The target is a carboxypeptidase regulatory-like domain-containing protein from Planctomycetaceae.

Target sequence: MKRHFYILLITVSVITGCEGRTKIAGTVADGTGTLIENAQVKLKTNDPDFTEENQFVSECTTEADGEFDVAITHQPSSSLKLTFSVIKDGYKPHTEEIDAGYFDDNRKVTLEKK

Starting minibinder sequence: SNRPKTLADFNKAMRVFFEAKGLADEKDAVVAKGDGDPERVLDALRELAGTSPQPDFVMKVAYQLINWREQQ

Backbone model:
Amino acid sequence: MKRHFYILLITVSVITGCEGRTKIAGTVADGTGTLIENAQVKLKTNDPDFTEENQFVSECTTEADGEFDVAITHQPSSSLKLTFSVIKDGYKPHTEEIDAGYFDDNRKVTLEKK
Amino acid sequence: SNRPKTLADFNKAMRVFFEAKGLADEKDAVVAKGDGDPERVLDALRELAGTSPQPDFVMKVAYQLINWREQQ
């Protein structure tokens, strides 16, 4: 089920464009499974042509149910990397490098207390 | 957050990107054709990519605008 679903999503993305897209949606929780509201979620490309100050960053804060959804459209480069981060006061930051074209709408992120 | 909040903020960021590539005159033309309308700015960027010596860079700026517009 999950593997077939991911394959379908990847196939749809390839069919629809000369542009690339990366999307991550899911939930944020602590080590006990308690959902974390108001965590800051960000997704950006790692393209040296754009400054950190001025480039677009897809961002949101998690809702009461810990849910988030971030997405970015970018050049269709298979070598492009993105940075996905989740930050909440009192927790160690989650930071992760993402390959361009990554698509997951059921991502589980667990934050560890500092 | 470093995200531009208005089209004027985006045009300011675009100026920084274009000047670093030696394309300042092209940026001024895009802003003028855009006339304060994000859809017209995007159209102007796509048109510029067809004639620019740096088309891949211009299209990357177009993607920045697409993302900004999508989140408005």
């Amino acid at each position: 089920m999950k593997r077939h679903f991911y394959i379908l999503l990847i196939t749809v993305s390839v069919i629809t464009g000369c542009e690339g897209r990366t999307k991550i949606a899911g939930t944020v929780a602590d080590g006990t499974g308690t959902l974390i509201e108001n965590a800051q979620v960000k997704l950006k490309t790692n393209d040296p042509d754009f400054t950190e100050e001025n480039q677009f960053v897809s961002e949101c804060t998690t809702e009461a149910d810990g849910e988030f959804d971030v997405a970015i459209t970018h050049q269709p480069s298979s070598s492009l990397k993105l940075t996905f981060s989740v930050i909440k006061d009192g927790y160690k930051p989650h930071t992760e490098e993402i390959d361009a074209g990554y698509f997951d709408d059921n991502r589980k992120v667990t934050l560890e207390k500092k | 957050s470093n995200r531009p909040k208005t089209l004027a903020d985006f045009n300011k960021a675009m100026r920084v990107f274009f000047e670093a590539k030696g394309l300042a005159d092209e940026k001024d033309a895009v802003v003028a054709k855009g006339d304060g309308d994000p859809e017209r700015v995007l159209d102007a960027l796509r048109e510029l990519a067809g004639t620019s010596p740096q088309p891949d860079f211009v299209m990357k700026v177009a993607y920045q605008l697409i993302n900004w517009r999508e989140q408005q």

None of these binders has been made or tested; their structures and binding effects are all predictions.

Q: Is Y63->S likely to make the binder stickier toward the target?

A: No, it is predicted to be far less sticky. Y63, on the binder's fourth helix, rests against target E19, T73, H74 and Q75. Serine is probably too small to span that patch, and the mutant cannot be placed reliably on the target. The starting design remains the current lead.

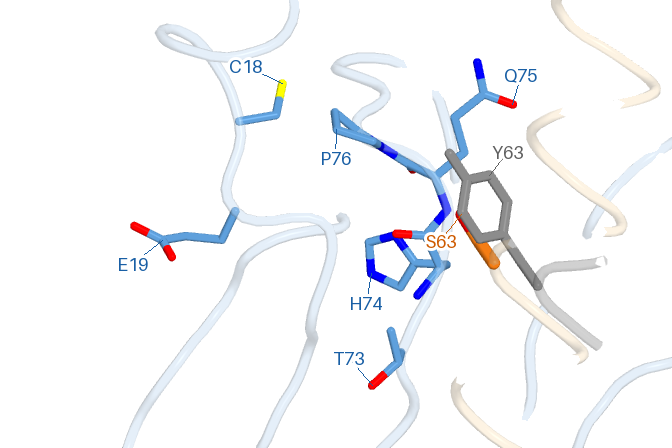
Y63->S near target C18, E19 and T73 to P76, with the old side chain gray, the new one orange and target residues blue. Each close-up shows one of several predicted models, with close polar atoms joined by dashes; the text counts only contacts that most of the models share.

Q: May I ask whether Y63->H is bad news for binding?

A: Yes, the prediction is very bad news. Histidine keeps a ring where tyrosine meets the target, yet no dependable binding arrangement emerges. Its smaller, more polar ring seems a poor replacement on this surface.

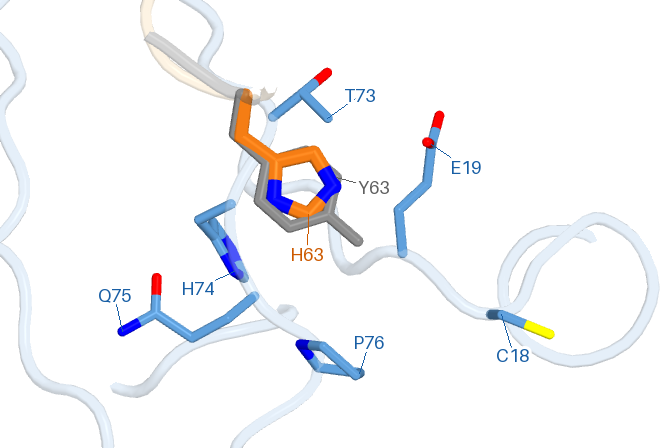
Y63->H laid onto the earlier pose, with target C18, E19 and T73 to P76.

Q: Does V16->A + E70->Q affect how the binder binds the target?

A: It seems to: predicted binding weakens. On the first helix, binder V16 only grazes target N54, and alanine makes no lasting contact. On the fourth, the salt bridge from E70 to target R21 becomes a hydrogen bond from neutral glutamine. Binder N2 and A13 also lose their packing against target E53 and N54, respectively. Either substitution could be responsible.

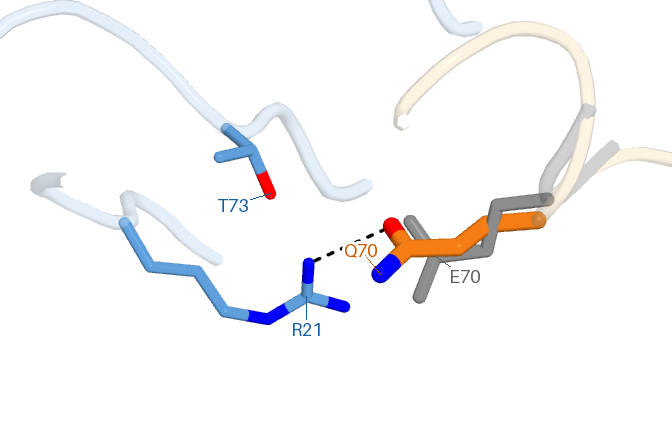
E70->Q beside target R21 and T73.

Q: True or false: the F57->Y + E70->K mutant is predicted to bind less tightly than the current lead.

A: True, and by a wide margin. Binder F57, on the fourth helix, lies against target D49, while E70 pairs with target R21. Lysine would face that arginine with a like charge, which may be repulsive. However, the mutant's placement is uncertain, and the added hydroxyl at 57 could also matter.

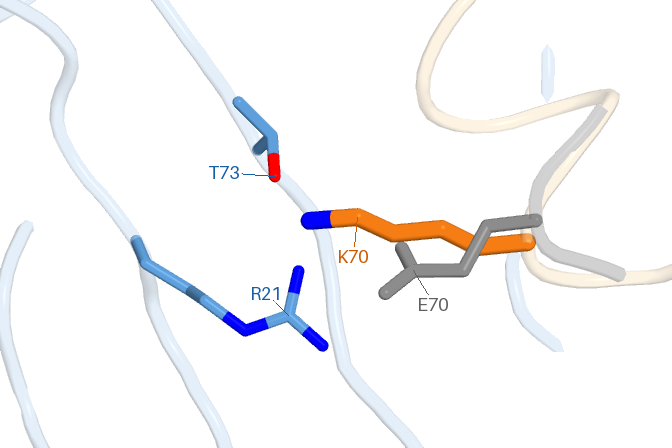
E70->K laid onto the earlier pose, with target R21 and T73.

Q: Is F17->D + R69->M likely to make the binder stickier?

A: Yes, it is predicted to be stickier, and this mutant becomes the current lead. Binder F17, on the first helix, touches target F50 and N54. Aspartate keeps both contacts and adds hydrogen bonds to N54 and the backbone of target T51, which a phenyl ring cannot supply. Position 69, on the fourth helix, has no stable target contact before or after.

The binder also shifts. Its A13 backbone now hydrogen-bonds to target N54, its M14 meets that same residue, and its F57 reaches target F50. In exchange, binder N2 loses its hydrogen bond to target E52 and its packing on E53, and binder R3 loses its salt bridge to target E59. The new contacts suggest a role for D17, but the credit cannot be divided between the substitutions.

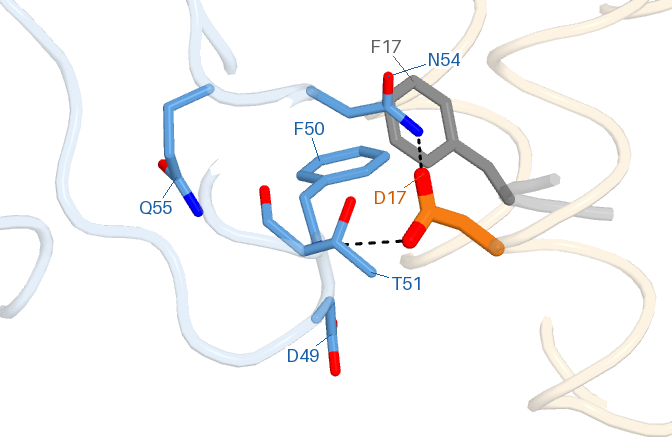
F17->D among target D49, F50, T51, N54 and Q55.

Q: Would you mind telling me whether P38->A is bad news for binding?

A: Yes, it is predicted to be bad news. Neither proline nor alanine at this third-helix position keeps in touch with the target. Binder Y63 even gains a hydrogen bond to the backbone of target C18, so the contacts do not explain the loss.

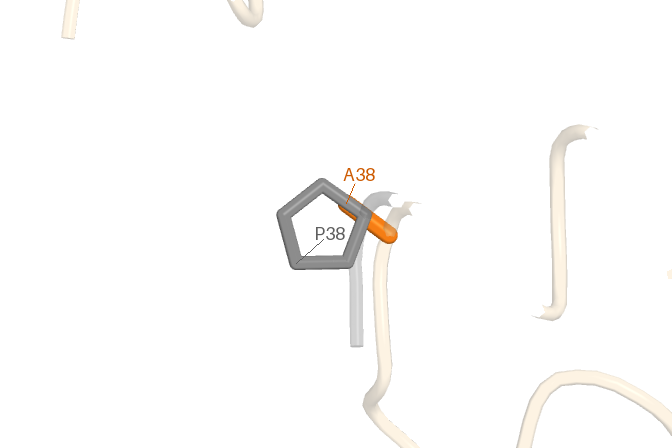
P38->A, with no target residue close enough to draw.

Q: Tell me whether A13->S + Q64->V affects binding.

A: It seems to: modelled binding weakens sharply. In the current lead, the backbone of binder A13 hydrogen-bonds to target N54. Binder Q64, on the fourth helix, bonds to the N54 backbone while lying against target F50 and F56. Valine's side chain cannot form that bond, but the mutant has no trustworthy pose, and the pair alone cannot show which substitution is at fault.

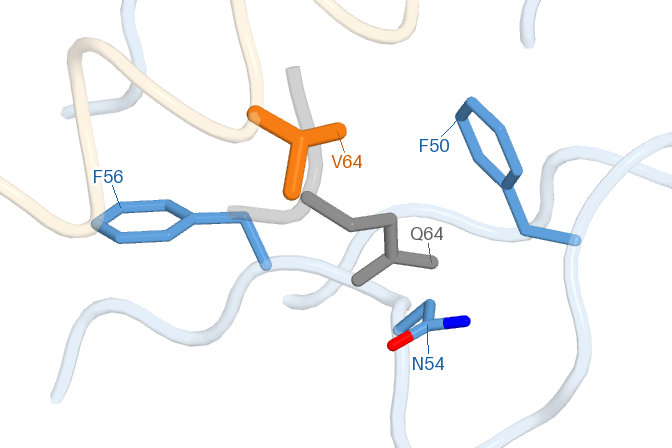
Q64->V with target F50, N54 and F56.

Q: True or false: with Q64->V alone, the binder is expected to bind less tightly than the current lead.

A: True, it is predicted to bind far less tightly. Valine still touches target F50 and F56, but the hydrogen bond to the N54 backbone is gone. This substitution is damaging by itself, which suggests that position 64 needs reach and a polar tip as well as contact with the two rings.

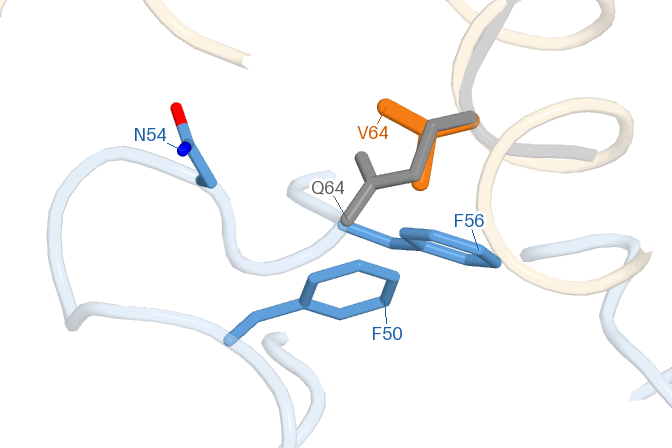
Q64->V with target F50, N54 and F56, the old binder laid onto the new pose.

Q: Is F57->K likely to make the binder stickier toward the target?

A: No, it is computed to be much less sticky. Binder F57 sits against target D49 and F50 in the current lead. Lysine might look like a good partner for the aspartate, but the mutant finds no convincing fit. The ring's broad packing surface is probably worth more here than a positive charge.

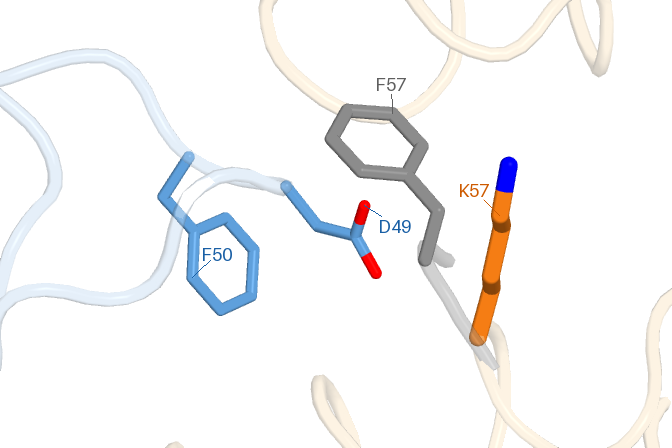
F57->K beside target D49 and F50.

Q: May I ask whether K60->D + Y63->T is bad news for binding?

A: Yes, very bad news, according to the prediction. Binder K60, on the fourth helix, forms salt bridges with target D47 and D49, so aspartate would put a negative charge beside two others. Threonine meanwhile removes the ring that covers target E19 and T73 to P76. Both substitutions are plausible causes, and the mutant's pose is too uncertain to say more.

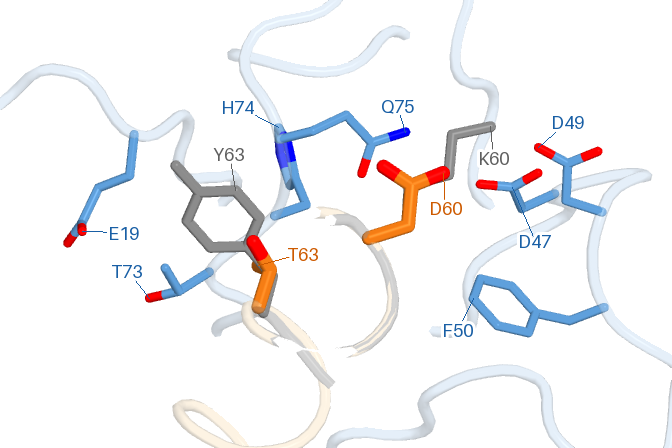
K60->D + Y63->T laid onto the earlier pose, with target E19, D47, D49, F50 and T73 to Q75.

Q: Does D17->L affect how the binder binds the target?

A: It doesn't appear to: predicted binding is about the same, and the current lead keeps D17. Leucine packs against target F50 and N54 but gives up both of aspartate's hydrogen bonds. The binder moves and loses some other contacts, while its Q64 bonds to the backbone of target F56, its N67 meets target I72 and its Q71 meets F56. These gains may offset the losses, so hydrogen bonds from position 17 do not look indispensable.

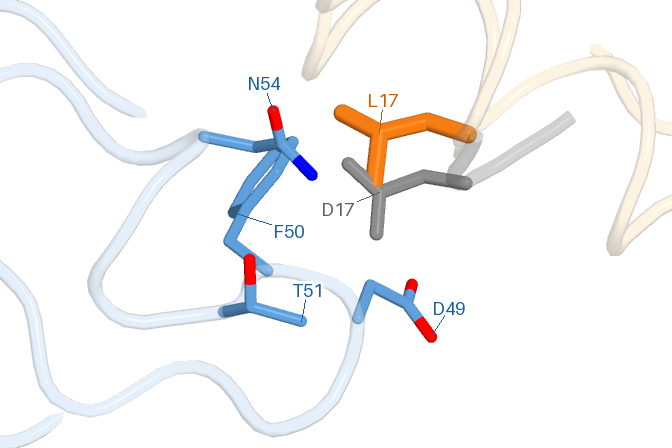
D17->L among target D49, F50, T51 and N54.

Q: True or false: the D17->S mutant is predicted to bind less tightly than the current lead.

A: True, its computed binding is weaker. Serine still touches target F50 and hydrogen-bonds to N54, but it loses the packing against N54 and the bond to the T51 backbone. Since leucine manages without that bond, serine may simply fill too little of the space.

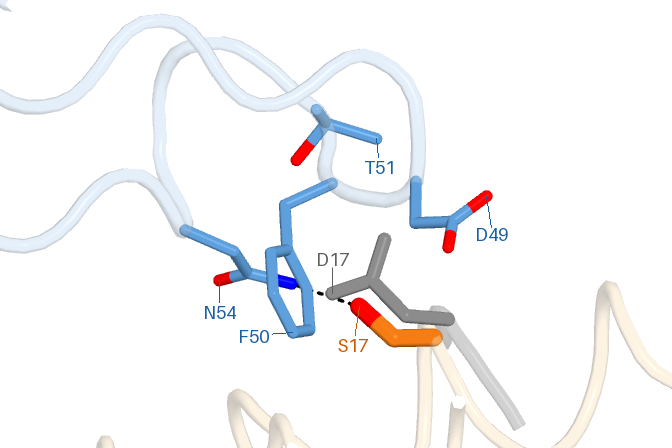
D17->S among target D49, F50, T51 and N54.

Q: Is E19->V + P38->A likely to make the binder stickier?

A: No, it is expected to be far less sticky. Binder positions 19, on the first helix, and 38 make no lasting target contact in either design. Even so, the pose shifts and binder D17 stops packing against target N54. The drop is larger than with P38->A alone, suggesting that E19->V adds an indirect cost, perhaps because valine suits helices poorly.

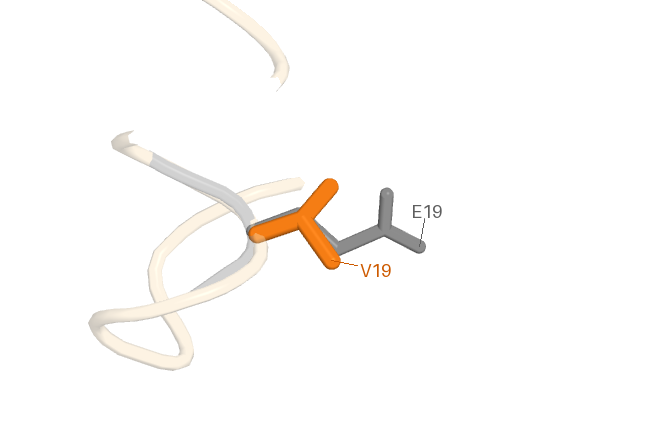
Binder E19->V, the old binder laid onto the new pose, with no target residue near enough to draw.

Q: I would like to ask whether K27->F + Q64->R is bad news for binding.

A: Yes, the prediction is bad news. Position 27, on the binder's second helix, has no regular target partner before or after. Arginine at 64 preserves glutamine's contacts with target F50, F56 and the N54 backbone, and adds a hydrogen bond to target T45. Keeping the backbone bond may be why the loss is milder than with valine. The contacts leave the loss itself unexplained, and either substitution could cause it.

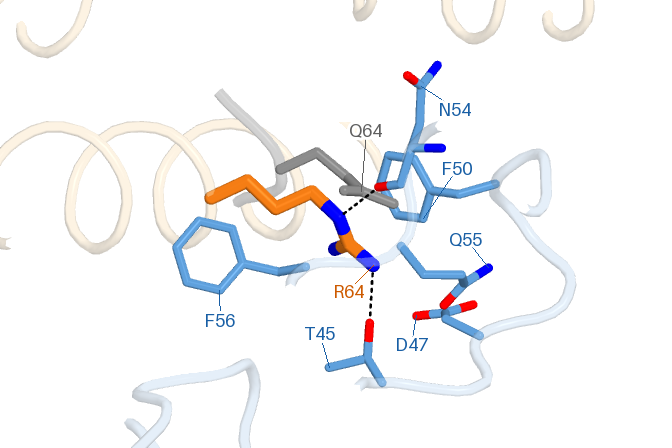
Q64->R with target T45, D47, F50 and N54 to F56.

Q: Tell me whether A13->L + K60->P affects binding.

A: It seems to: predicted binding weakens greatly, and no reliable complex emerges. Proline cannot make lysine's salt bridges to target D47 and D49, and it tends to disrupt helices. Leucine adds bulk where the backbone of binder A13 bonds to target N54. Their effects cannot be separated here.

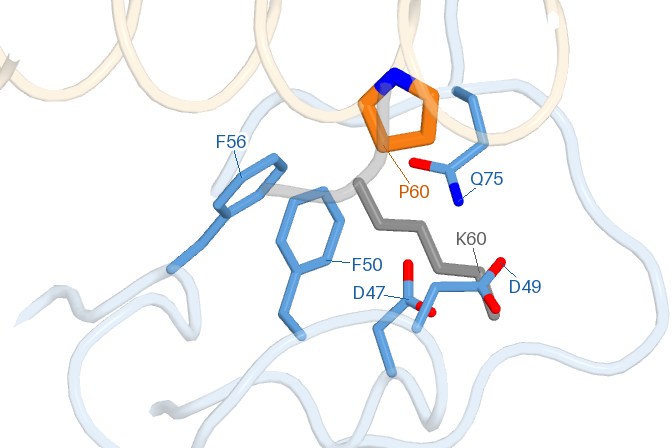
K60->P with target D47, D49, F50, F56 and Q75.

Q: True or false: the R3->Q mutant is predicted to bind less tightly than the current lead.

A: False; it is predicted to bind more tightly and becomes the current lead, retaining D17 and M69. R3, in the binder's opening loop, has lacked a stable partner since losing target E59. Glutamine hydrogen-bonds to the backbone of target Q55 and rests against F56, so a shorter, neutral amide seems to suit this spot. As the pose shifts, binder Q71 also meets target F56, while binder Q64 leaves F56 and binder K60 leaves target Q75.

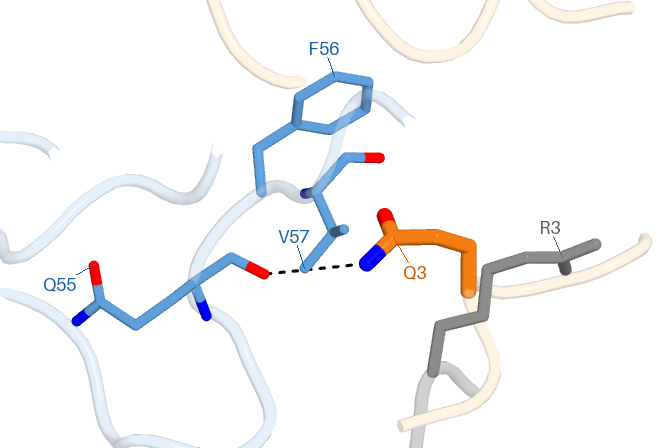
R3->Q beside target Q55, F56 and V57.

Q: Is G50->K likely to make the binder stickier toward the target?

A: No, it is modelled as far less sticky. Neither residue at this third-helix position holds a target contact. Yet binder K60 loses its packing against target D49, and binder Q71 loses its hydrogen bond to the backbone of target V57. Glycine may allow a backbone shape that helps position the fourth helix.

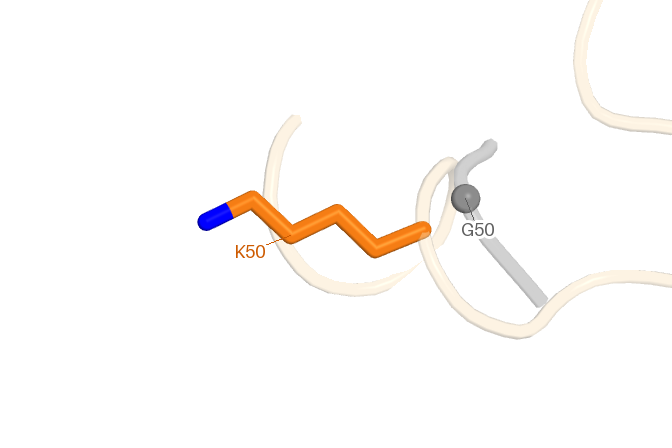
G50->K, with no target residue close enough to draw.

Q: Would you mind telling me whether Y63->L is bad news for binding?

A: Yes, it is predicted to be very bad news. Leucine keeps target H74 and Q75 and picks up F56, but no longer reaches target E19 or T73. Among other changes, binder Q3 loses its bond to the backbone of target Q55. Taken with serine and histidine, this suggests that the site favors tyrosine's large ring and reach, and that hydrophobicity alone is not enough.

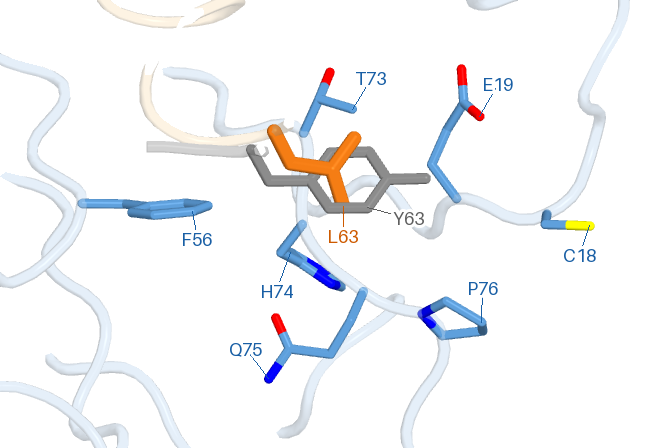
Y63->L with target C18, E19, F56 and T73 to P76.

Q: Does D25->K + P38->A affect how the binder binds the target?

A: It seems to: computed binding weakens greatly. Neither binder position 25, on the second helix, nor 38 engages the target consistently before or after. Binder Q3 moves its hydrogen bond from the backbone of target Q55 to that of V57, and binder Q71 loses its own bond to V57. The loss exceeds that of P38->A alone, so the charge reversal may add an indirect penalty.

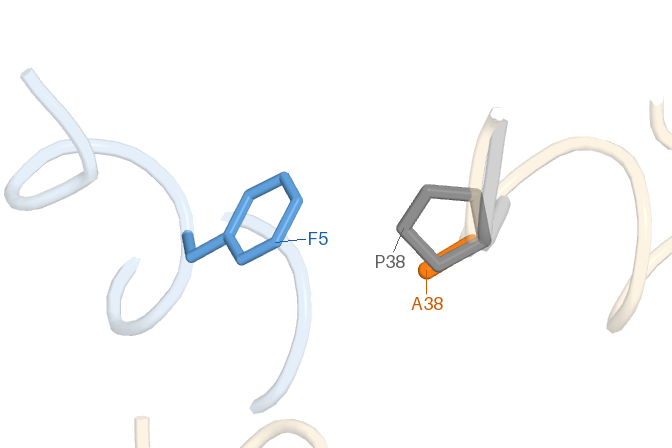
P38->A with target F5.

The best design overall carries R3->Q + F17->D + R69->M. It is predicted to bind far better than the starting design, and its interface is modelled with confidence.

Final sequence: SNQPKTLADFNKAMRVDFEAKGLADEKDAVVAKGDGDPERVLDALRELAGTSPQPDFVMKVAYQLINWMEQQ

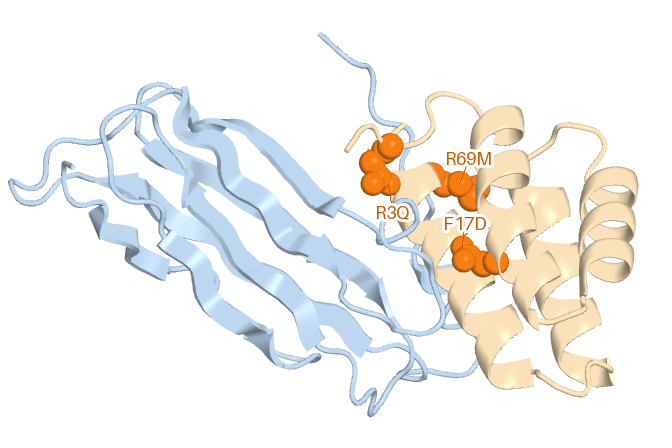
The final complex, with the target pale blue, the binder pale orange and side chains that differ from the start as orange spheres.

The predictions favor a binder whose fourth helix carries most of the interface. They prefer tyrosine at 63 against target E19 and T73 to Q75, phenylalanine at 57 against target D49 and F50, and glutamine at 64 to touch F50 and hydrogen-bond to the N54 backbone. Positively charged K60 complements target D47 and D49, though it is only ever changed alongside another residue. Binder N67 and Q71 add amides that bond to the target backbone at T73 and V57.

On the first helix, position 17 appears to suit a medium-sized side chain touching both target F50 and N54, with aspartate and leucine faring about equally. Nearby, binder K21 supplies another salt bridge to target D49. In the opening loop, glutamine is favored over arginine at 3, beside target Q55 and F56.

The predictions argue against smaller side chains at binder position 63, valine at 64, lysine at 57, serine at 17 and, less certainly, an acid or proline at 60. They also favor keeping binder P38 and G50, where substitutions weaken predicted binding even though neither residue has a steady hold on the target.